# Shaping a nanobody against a fibronectin type-III domain of usherin

A tryptophan sits on one strand of human usherin's fibronectin type-III domain, offering a broad aromatic surface amid charged side chains and isoleucines. Here a nanobody aimed at that site is mutated step by step, each variant built on and compared with the template, meaning the best design so far. All structures and outcomes are model predictions, and none comes from an experiment.

Target sequence: SQLAPTVHSVKSTSVELSWSEPVNPNGKIIRYEVIRRCFEGKAWGNQTIQADEKIVFTEYNTERNTFMYNDTGLQPWTQCEYKIYTWNSAGHTCSSWNVVRTLQA

Starting nanobody: EVQLVESGGGLVQPGGSLRLSCAASDYTFSIYETGWYRQAPGKGREFVAAILSNGRIFYADSVKGRFTISRDNSKNTVYLQMNSLRAEDTAVYYCAARVDGRRIKEYWGQGTQVTVSS

The two are predicted to dock like this:
């Protein structure tokens, strides 16, 4: 299974993440994708504003145990969530979300 | 919804060439990545090549130097030029797209058969 990314550093417009190879990989890993959703704007009515999911980074150099990515261009004071999507020859799996809030400007 | 249509498969002799096409029928979505995969009988689906929206390209080691992936944005089509074909390249070839949106979505074509007879 794939564990959620670890948050190392949080700034007002960026978040630094790391993740590790899966504990029990099922075949050779082809790539990792970092998926982000950020919750911006106002809620309308009784619904929570939903955030679009975006692939922000893809790593094909998978012969390492740990990986890093510095995600930039974020809005200050914004809740963003990250997960890792892992592909291998048998299919794919994804981690749970890790939740972070960027700092005030 | 994105619909992917593969074409260009067929029977070729070893050393021959084929060009596969993957046309996207709905270009209103933001396609992040288009890739080619293949599945030989009795085997799992294997990565072949991918091209990202930013133009970065990746190949499996088994096809480097022989296959070339490219994209024609004006036709919403991704190509796989396959040269120096070998018997082990025999498989059904699928294209797949990763699409940003409310949720990340994955679309697959129906596949096109490539047969390299020795």
């Amino acid at each position: 299974s794939q564990l959620a990314p670890t948050v190392h550093s949080v700034k007002s417009t960026s978040v630094e993440l790391s993740w590790s190879e899966p504990v029990n990989p099922n075949g050779k890993i082809i790539r990792y994708e970092v998926i982000r959703r950020c919750f911006e704007g106002k809620a309308w009515g009784n619904q929570t504003i939903q955030a679009d999911e975006k692939i922000v980074f893809t790593e094909y150099n998978t012969e390492r145990n740990t990986f890093m990515y510095n995600d930039t261009g974020l809005q200050p004071w914004t809740q963003c969530e990250y997960k890792i999507y892992t592909w291998n020859s048998a299919g794919h799996t994804c981690s749970s979300w890790n939740v972070v809030r960027t700092l005030q400007a | 919804e994105v619909q992917l249509v593969e074409s260009g498969g067929g029977l070729v002799q070893p050393g021959g060439s084929l060009r596969l096409s993957c046309a996207a029928s709905d270009y209103t979505f933001s396609i992040y990545e288009t890739g080619w995969y293949r599945q030989a009988p009795g085997k799992g689906r294997e990565f072949v090549a991918a091209i990202l929206s930013n133009g970065r390209i990746f190949y499996a080691d088994s096809v480097k130097g022989r296959f070339t992936i490219s994209r024609d944005n004006s036709k919403n089509t991704v190509y796989l030029q396959m040269n120096s074909l070998r018997a082990e390249d025999t498989a059904v070839y699928y294209c797949a797209a990763r699409v940003d949106g409310r949720r990340i979505k994955e679309y697959w074509g129906q596949g096109t058969q490539v047969t390299v007879s020795s």

Numbering runs sequentially along each chain and follows no antibody scheme. Mutations are always in the nanobody, whose three binding loops are CDR1, CDR2 and CDR3.

## CDR1 and CDR2 against the strands

Is the Glu33→Asn + Ser53→Trp + Ile57→Thr variant predicted to retain, exceed or fall short of the starting design's binding?

Result: It falls far short, and the model cannot place it reliably. The nanobody's Glu33, in CDR1, hydrogen-bonds to target Tyr60, despite lying near the target's own Glu33. The two CDR2 positions have no consistent contacts. Shorter, neutral asparagine may miss that bond, or tryptophan may crowd the interface, but the three effects cannot be separated.

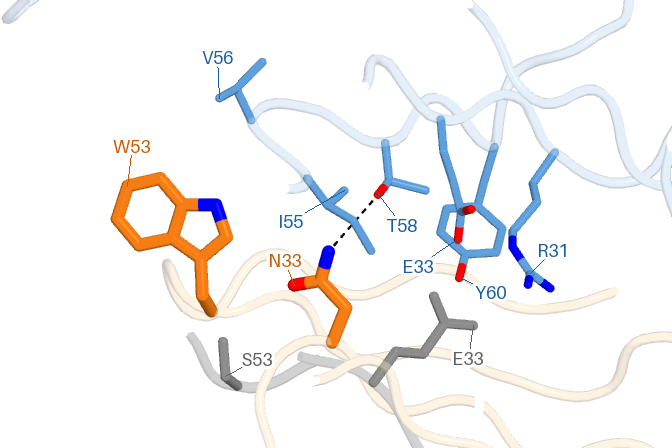
Glu33→Asn and Ser53→Trp near target Arg31, Glu33, Thr58 and Tyr60, with old side chains in gray, new ones in orange and target residues in blue. Only one of the repeated predictions is pictured each time, with dashes for its possible hydrogen bonds; the text counts only contacts that most of the models share.

After Tyr32→Arg, is the nanobody expected to attach better?

Result: No, it attaches less well in the model, with no dependable pose. Tyr32 in CDR1 lies against target Ile55 and Thr58 and hydrogen-bonds to the latter. A long, positively charged side chain is plausibly a poor match for this partly hydrophobic patch.

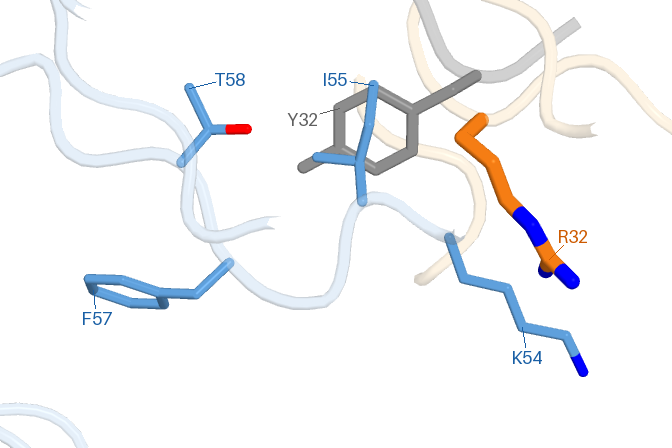
Tyr32→Arg beside target Lys54, Ile55, Phe57 and Thr58.

## CDR3 and the aromatic contacts

Does Ile104→Phe raise predicted binding?

Result: It doesn't; it lowers it sharply, leaving the pose uncertain. Ile104 in CDR3 nestles among target Ile35, Glu53, Lys54 and Ile55, and its backbone hydrogen-bonds to Glu53. Phenylalanine is also hydrophobic, but its rigid ring probably needs more room than this niche offers.

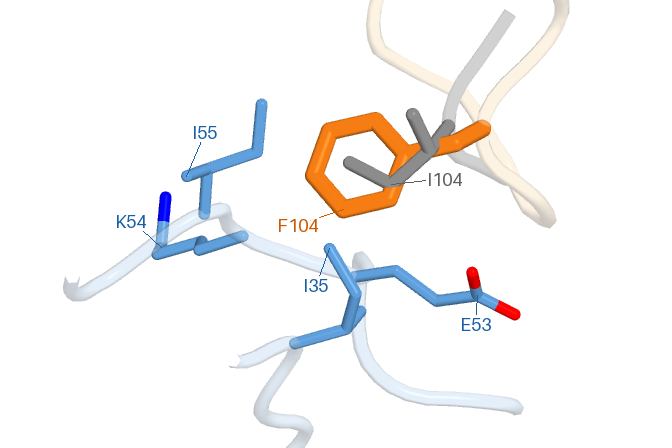
Ile104→Phe among target Ile35, Glu53, Lys54 and Ile55.

Does Glu106→Ile reduce the modelled affinity?

Result: Yes, by a wide margin, and no convincing complex emerges. Glu106 in CDR3 rests against the target's tryptophan, Trp87. An aromatic neighbor might seem to invite a hydrophobic partner, but the outcome suggests that glutamate's reach or polar tip matters here.

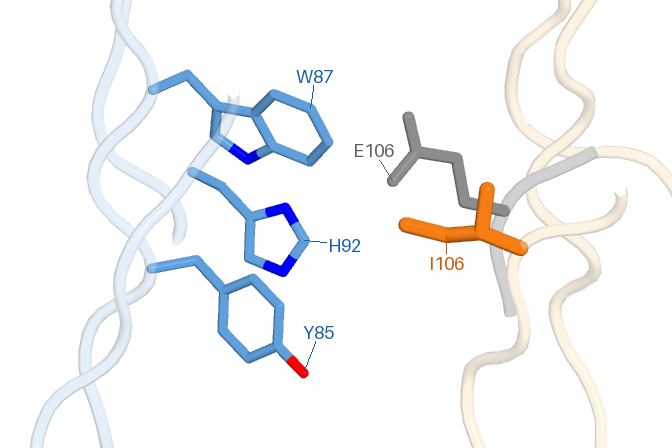
Glu106→Ile near target Tyr85, Trp87 and His92.

Would Phe58→Leu + Arg102→Ser count as affinity maturation in the model?

Result: No, predicted affinity erodes badly, and the docking becomes unreliable. Phe58 in CDR2 contacts target Tyr60, while Arg102 in CDR3 leans on target Gln50. Removing an aromatic ring and shortening a long side chain could weaken both contacts, though either mutation might be responsible.

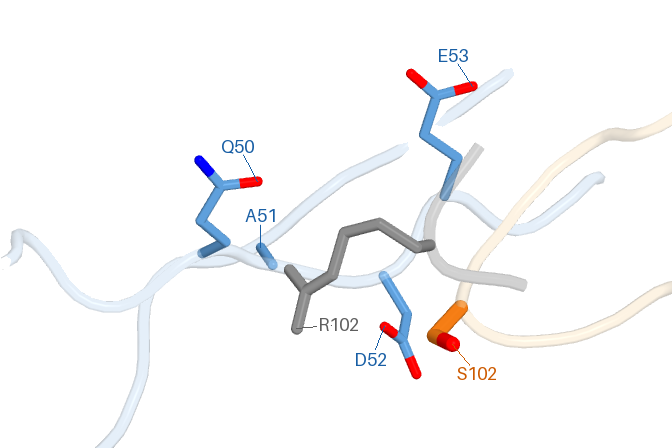
Arg102→Ser near target Gln50, Ala51, Asp52 and Glu53, with the variant laid onto the template's pose.

## The CDR3 tip and its supporting contacts

Is Asp100→Glu + Arg102→Phe predicted to match, exceed or trail the template's binding?

Result: It exceeds it, and this variant becomes the template. Like the aspartate before it, Glu100 lies against target Lys54 and hydrogen-bonds to the backbone of target Ile55. Phe102 takes over the contact with target Gln50. The partners are unchanged, so the contacts alone do not explain the gain.

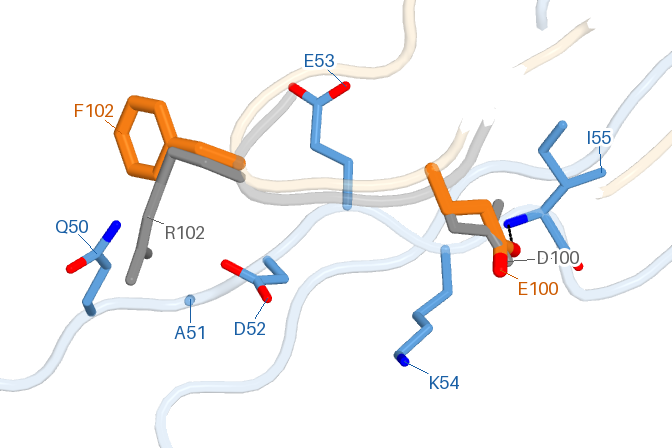
Asp100→Glu and Arg102→Phe along the target stretch from Gln50 to Ile55.

After Glu100→Asp, is the nanobody expected to hold the target better?

Result: No, its predicted hold is far weaker, and the pose is in doubt. This reversal keeps Phe102, so it isolates position 100. Both acids carry the same charge, but glutamate is one carbon longer and may reach the target's Ile55 backbone more comfortably, at least with Phe102 present.

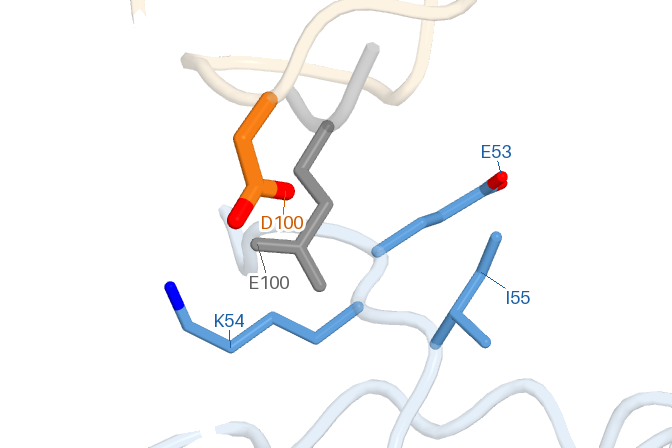
Glu100→Asp beside target Glu53, Lys54 and Ile55.

Does Tyr32→Gly + Arg98→Leu raise computed binding?

Result: It doesn't; binding drops steeply, and the model settles on no clear arrangement. Tyr32 contacts target Ile55 and Thr58. Arg98 in CDR3 forms a salt bridge with target Glu33 and rests on target Tyr85, although it also lies near the like-charged target Arg31. Glycine has no side chain for packing and leucine cannot form a salt bridge, so both are suspects.

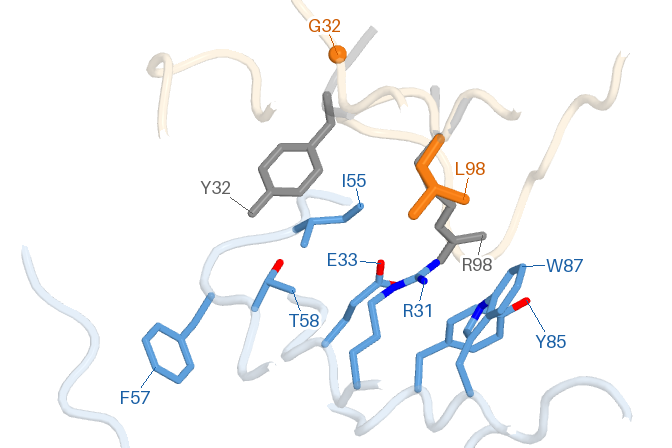
Tyr32→Gly and Arg98→Leu near target Arg31, Glu33, Ile55, Thr58 and Tyr85, with the variant laid onto the template's pose.

Does Glu100→Lys reduce predicted affinity?

Result: Yes, greatly, and no trustworthy pose remains. Glutamate can accept a hydrogen bond from the backbone of target Ile55, which lysine's charged amine cannot do. The swap also brings a positive charge toward target Lys54. Taken with the aspartate variant, this suggests that both charge and length count.

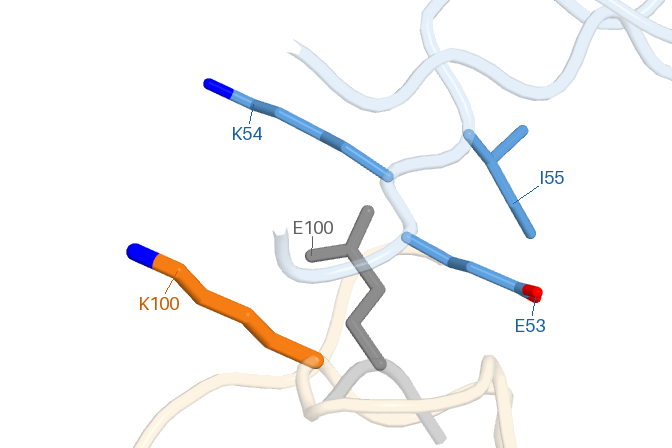
Glu100→Lys beside target Glu53, Lys54 and Ile55.

Would Phe58→Glu + Glu106→Phe be expected to mature affinity?

Result: No, modelled affinity erodes severely, with no reliable placement. The template sets a ring against target Tyr60 and an acid against target Trp87, and this variant reverses that arrangement. The loss agrees with the earlier variants at both positions but cannot be assigned to either.

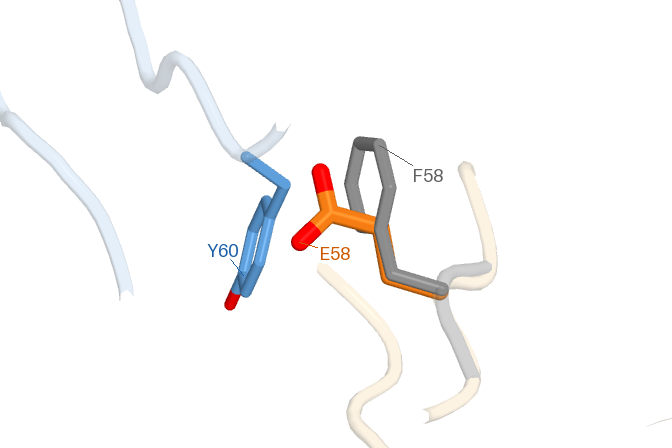
Phe58→Glu beside target Tyr60, with the variant laid onto the template's pose.

Is Ile104→Tyr predicted to retain, surpass or fall short of the template's binding?

Result: It falls far short, and its position on the target is unresolved. Tyrosine brings a ring and a hydroxyl to the spot where isoleucine fits against target Ile35 and Ile55. Two aromatic replacements have now fared badly on their own, which points to a limit on size or shape.

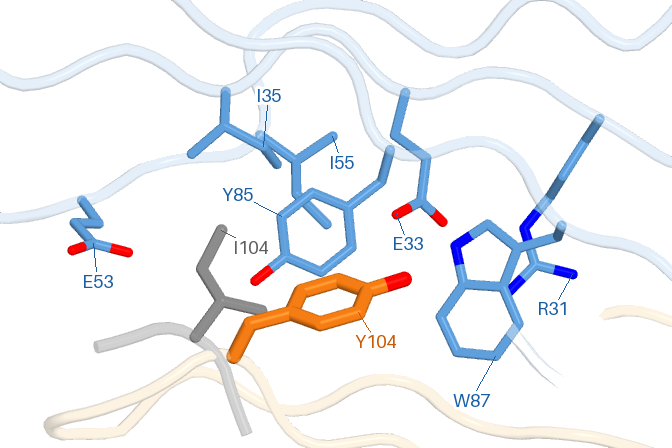
Ile104→Tyr amid target Arg31, Glu33, Ile35, Glu53, Ile55, Tyr85 and Trp87.

## Around the target's Asp52, Thr58 and Tyr60

After Phe29→Ser + Phe58→Tyr + Phe102→Arg, does the modelled nanobody attach better?

Result: Yes, it is predicted to attach better and becomes the template, with Glu100 still in place. Position 29 in CDR1 has no steady contact before or after, and Tyr58 keeps a ring against target Tyr60. The restored Arg102 touches target Gln50, forms a salt bridge with target Asp52 and makes a backbone hydrogen bond with target Glu53.

Elsewhere, Glu106 gains a hydrogen bond to target Tyr85, while Glu100 slips off target Lys54. A positive charge suits this acidic target loop, but none of the three mutations can be credited alone.

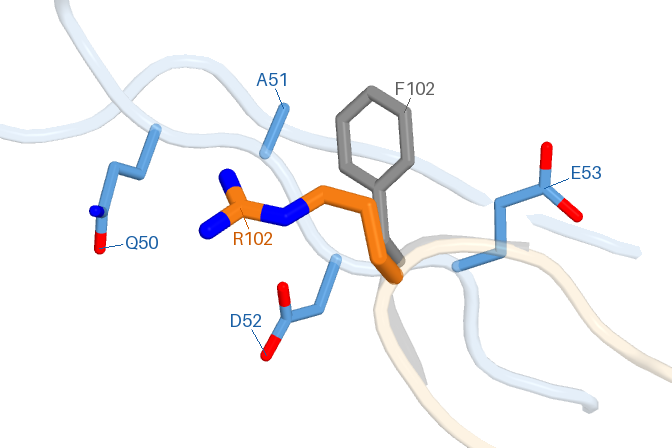
Phe102→Arg beside target Gln50, Ala51, Asp52 and Glu53.

Does Leu52→Gly raise predicted binding?

Result: It doesn't; it lowers it. Leu52 in CDR2 only grazes target Thr58 and Tyr60, and glycine makes no lasting contact. Glu100 regains target Lys54, but framework Tyr37 loses its packing on target Trp87, and Arg102 loses its backbone bond to target Glu53. Leucine may help seat the nanobody, or glycine may make the loop too flexible.

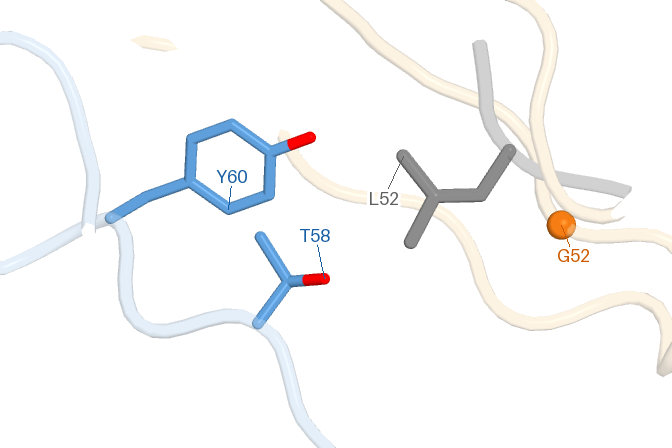
Leu52→Gly near target Thr58 and Tyr60.

Does Tyr32→Asn reduce the expected affinity?

Result: No, predicted affinity rises, and this variant is the new template. Asn32 stays against target Ile55 but gives up the hydrogen bond to target Thr58. Glu100 returns to target Lys54, while Arg102 loses its backbone bond to target Glu53 and Glu106 leaves target Trp87.

These exchanges do not obviously explain the gain. Given the arginine and glycine variants, a compact, neutral side chain that still touches Ile55 may simply fit best.

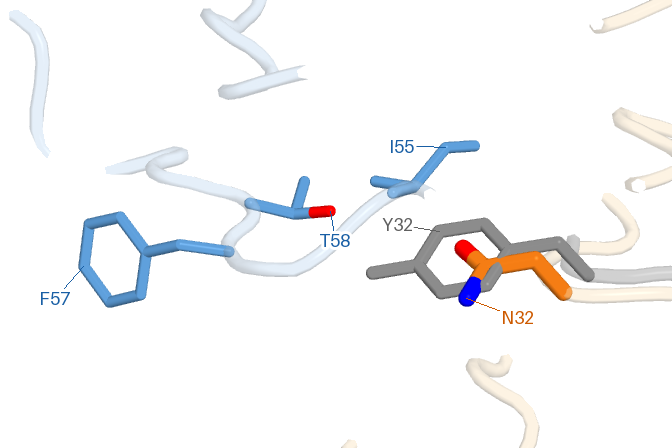
Tyr32→Asn beside target Ile55, Phe57 and Thr58.

## The charged cluster and its neighbors

Would Glu33→Phe be an affinity-maturing change in the model?

Result: No, predicted affinity erodes heavily. In this template the nanobody's Glu33 forms a salt bridge with target Arg31 as well as its hydrogen bond to target Tyr60. Phenylalanine makes neither and merely brushes Tyr60.

Arg98 and Glu106 pick up target Trp87, and Arg102 hydrogen-bonds to target Gln50, but Tyr37 loses Trp87 and Glu106 loses target Tyr85. The glutamate's polar bonds appear to outweigh any repulsion from target Glu33.

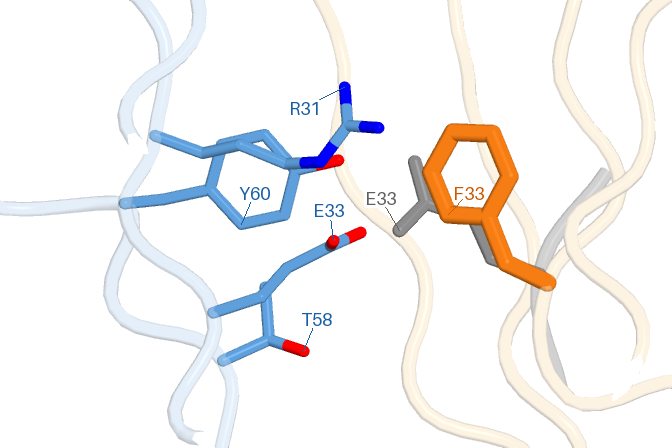
Glu33→Phe near target Arg31, Glu33, Thr58 and Tyr60.

Is Arg98→Lys + Arg102→Lys predicted to preserve, exceed or fall short of the template's binding?

Result: It falls far short, although both charges are conserved. Lys98 keeps the salt bridge with target Glu33, but packs against that residue and target Ile55 instead of Tyr85. Position 102 only skims the target's acidic loop with either side chain.

Target Arg31 trades its salt bridge with the nanobody's Glu33 for one with Glu106, which moves from target Tyr85 to Trp87 as Tyr37 loses that tryptophan. Arginine's flat, broad tip at position 98 may organize this network, though the paired mutations leave that unproven.

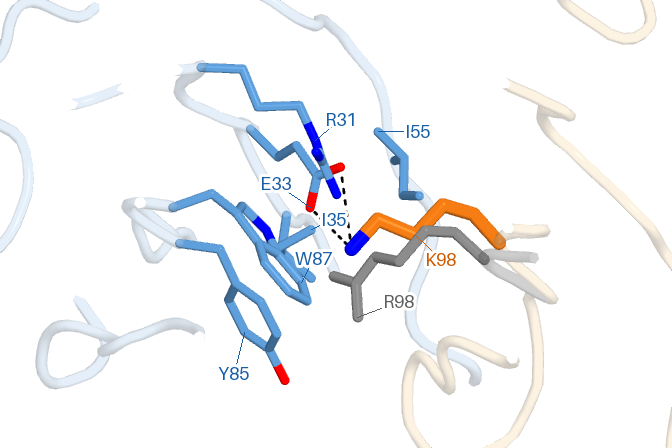
Arg98→Lys among target Arg31, Glu33, Ile35, Ile55, Tyr85 and Trp87.

After Glu33→Asp + Gly101→Ala + Ile104→Leu, is the nanobody expected to attach better?

Result: No, it attaches far less well in the model. Asp33 loses the bonds to target Arg31 and Tyr60 yet stays near the like-charged target Glu33. Ala101 and Leu104 both lose backbone hydrogen bonds to target Glu53, and Leu104 also misses target Lys54.

Arg103 leaves Glu53 too, and the Tyr37 contact with target Trp87 and the Glu106 bond to target Tyr85 disappear. New contacts from Arg98 to target Ile55, and from Glu106 to target Arg31 and Trp87, apparently do not compensate. Three conservative-looking mutations are costly together, with their individual shares unknown.

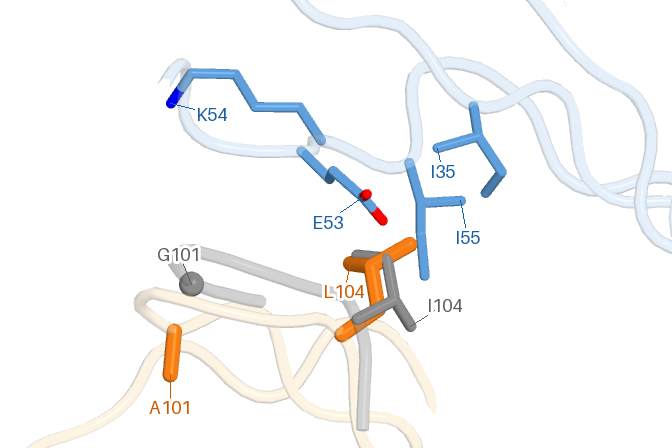
Ile104→Leu and Gly101→Ala near target Ile35, Glu53, Lys54 and Ile55.

## The whole interface

The best design carries Phe29→Ser + Tyr32→Asn + Phe58→Tyr + Asp100→Glu. It is predicted to bind far better than the starting nanobody, with moderate confidence in the modelled interface.

Final nanobody: EVQLVESGGGLVQPGGSLRLSCAASDYTSSINETGWYRQAPGKGREFVAAILSNGRIYYADSVKGRFTISRDNSKNTVYLQMNSLRAEDTAVYYCAARVEGRRIKEYWGQGTQVTVSS

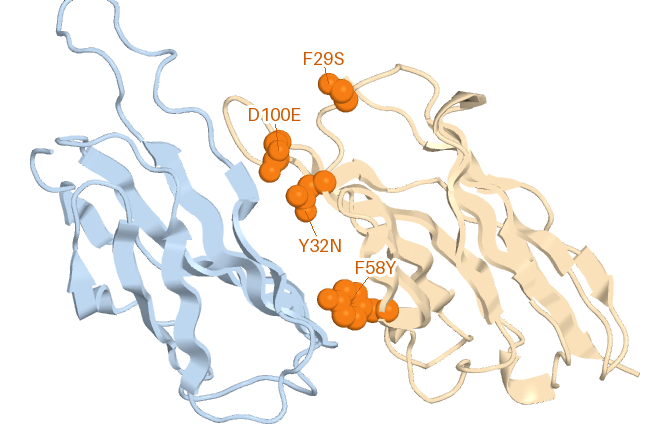
The final complex, with the target in pale blue, the nanobody in pale orange and the side chains that differ from the start as orange spheres.

The predictions favor a CDR3 fitted closely to the target stretch from Glu53 to Ile55. That means a full-length acid at nanobody position 100 and isoleucine at 104, with Gly101 and Arg103 kept against target Glu53. In the charged cluster, they favor nanobody Glu33 facing target Arg31 and Tyr60, Arg98 pairing with target Glu33, and Glu106 bonding to target Tyr85.

Around this core, the preferred design has a compact, neutral asparagine at 32, leucine at 52 and an aromatic ring at 58. Framework Tyr37 meets target Arg31 and Trp87, and framework Phe47 lies against target Ile30 and Tyr60. The predictions argue against rings at 104, hydrophobic replacements for the glutamates at 33 and 106, positive charges at 32 and 100, and assuming that a side chain of the same charge will do the same job.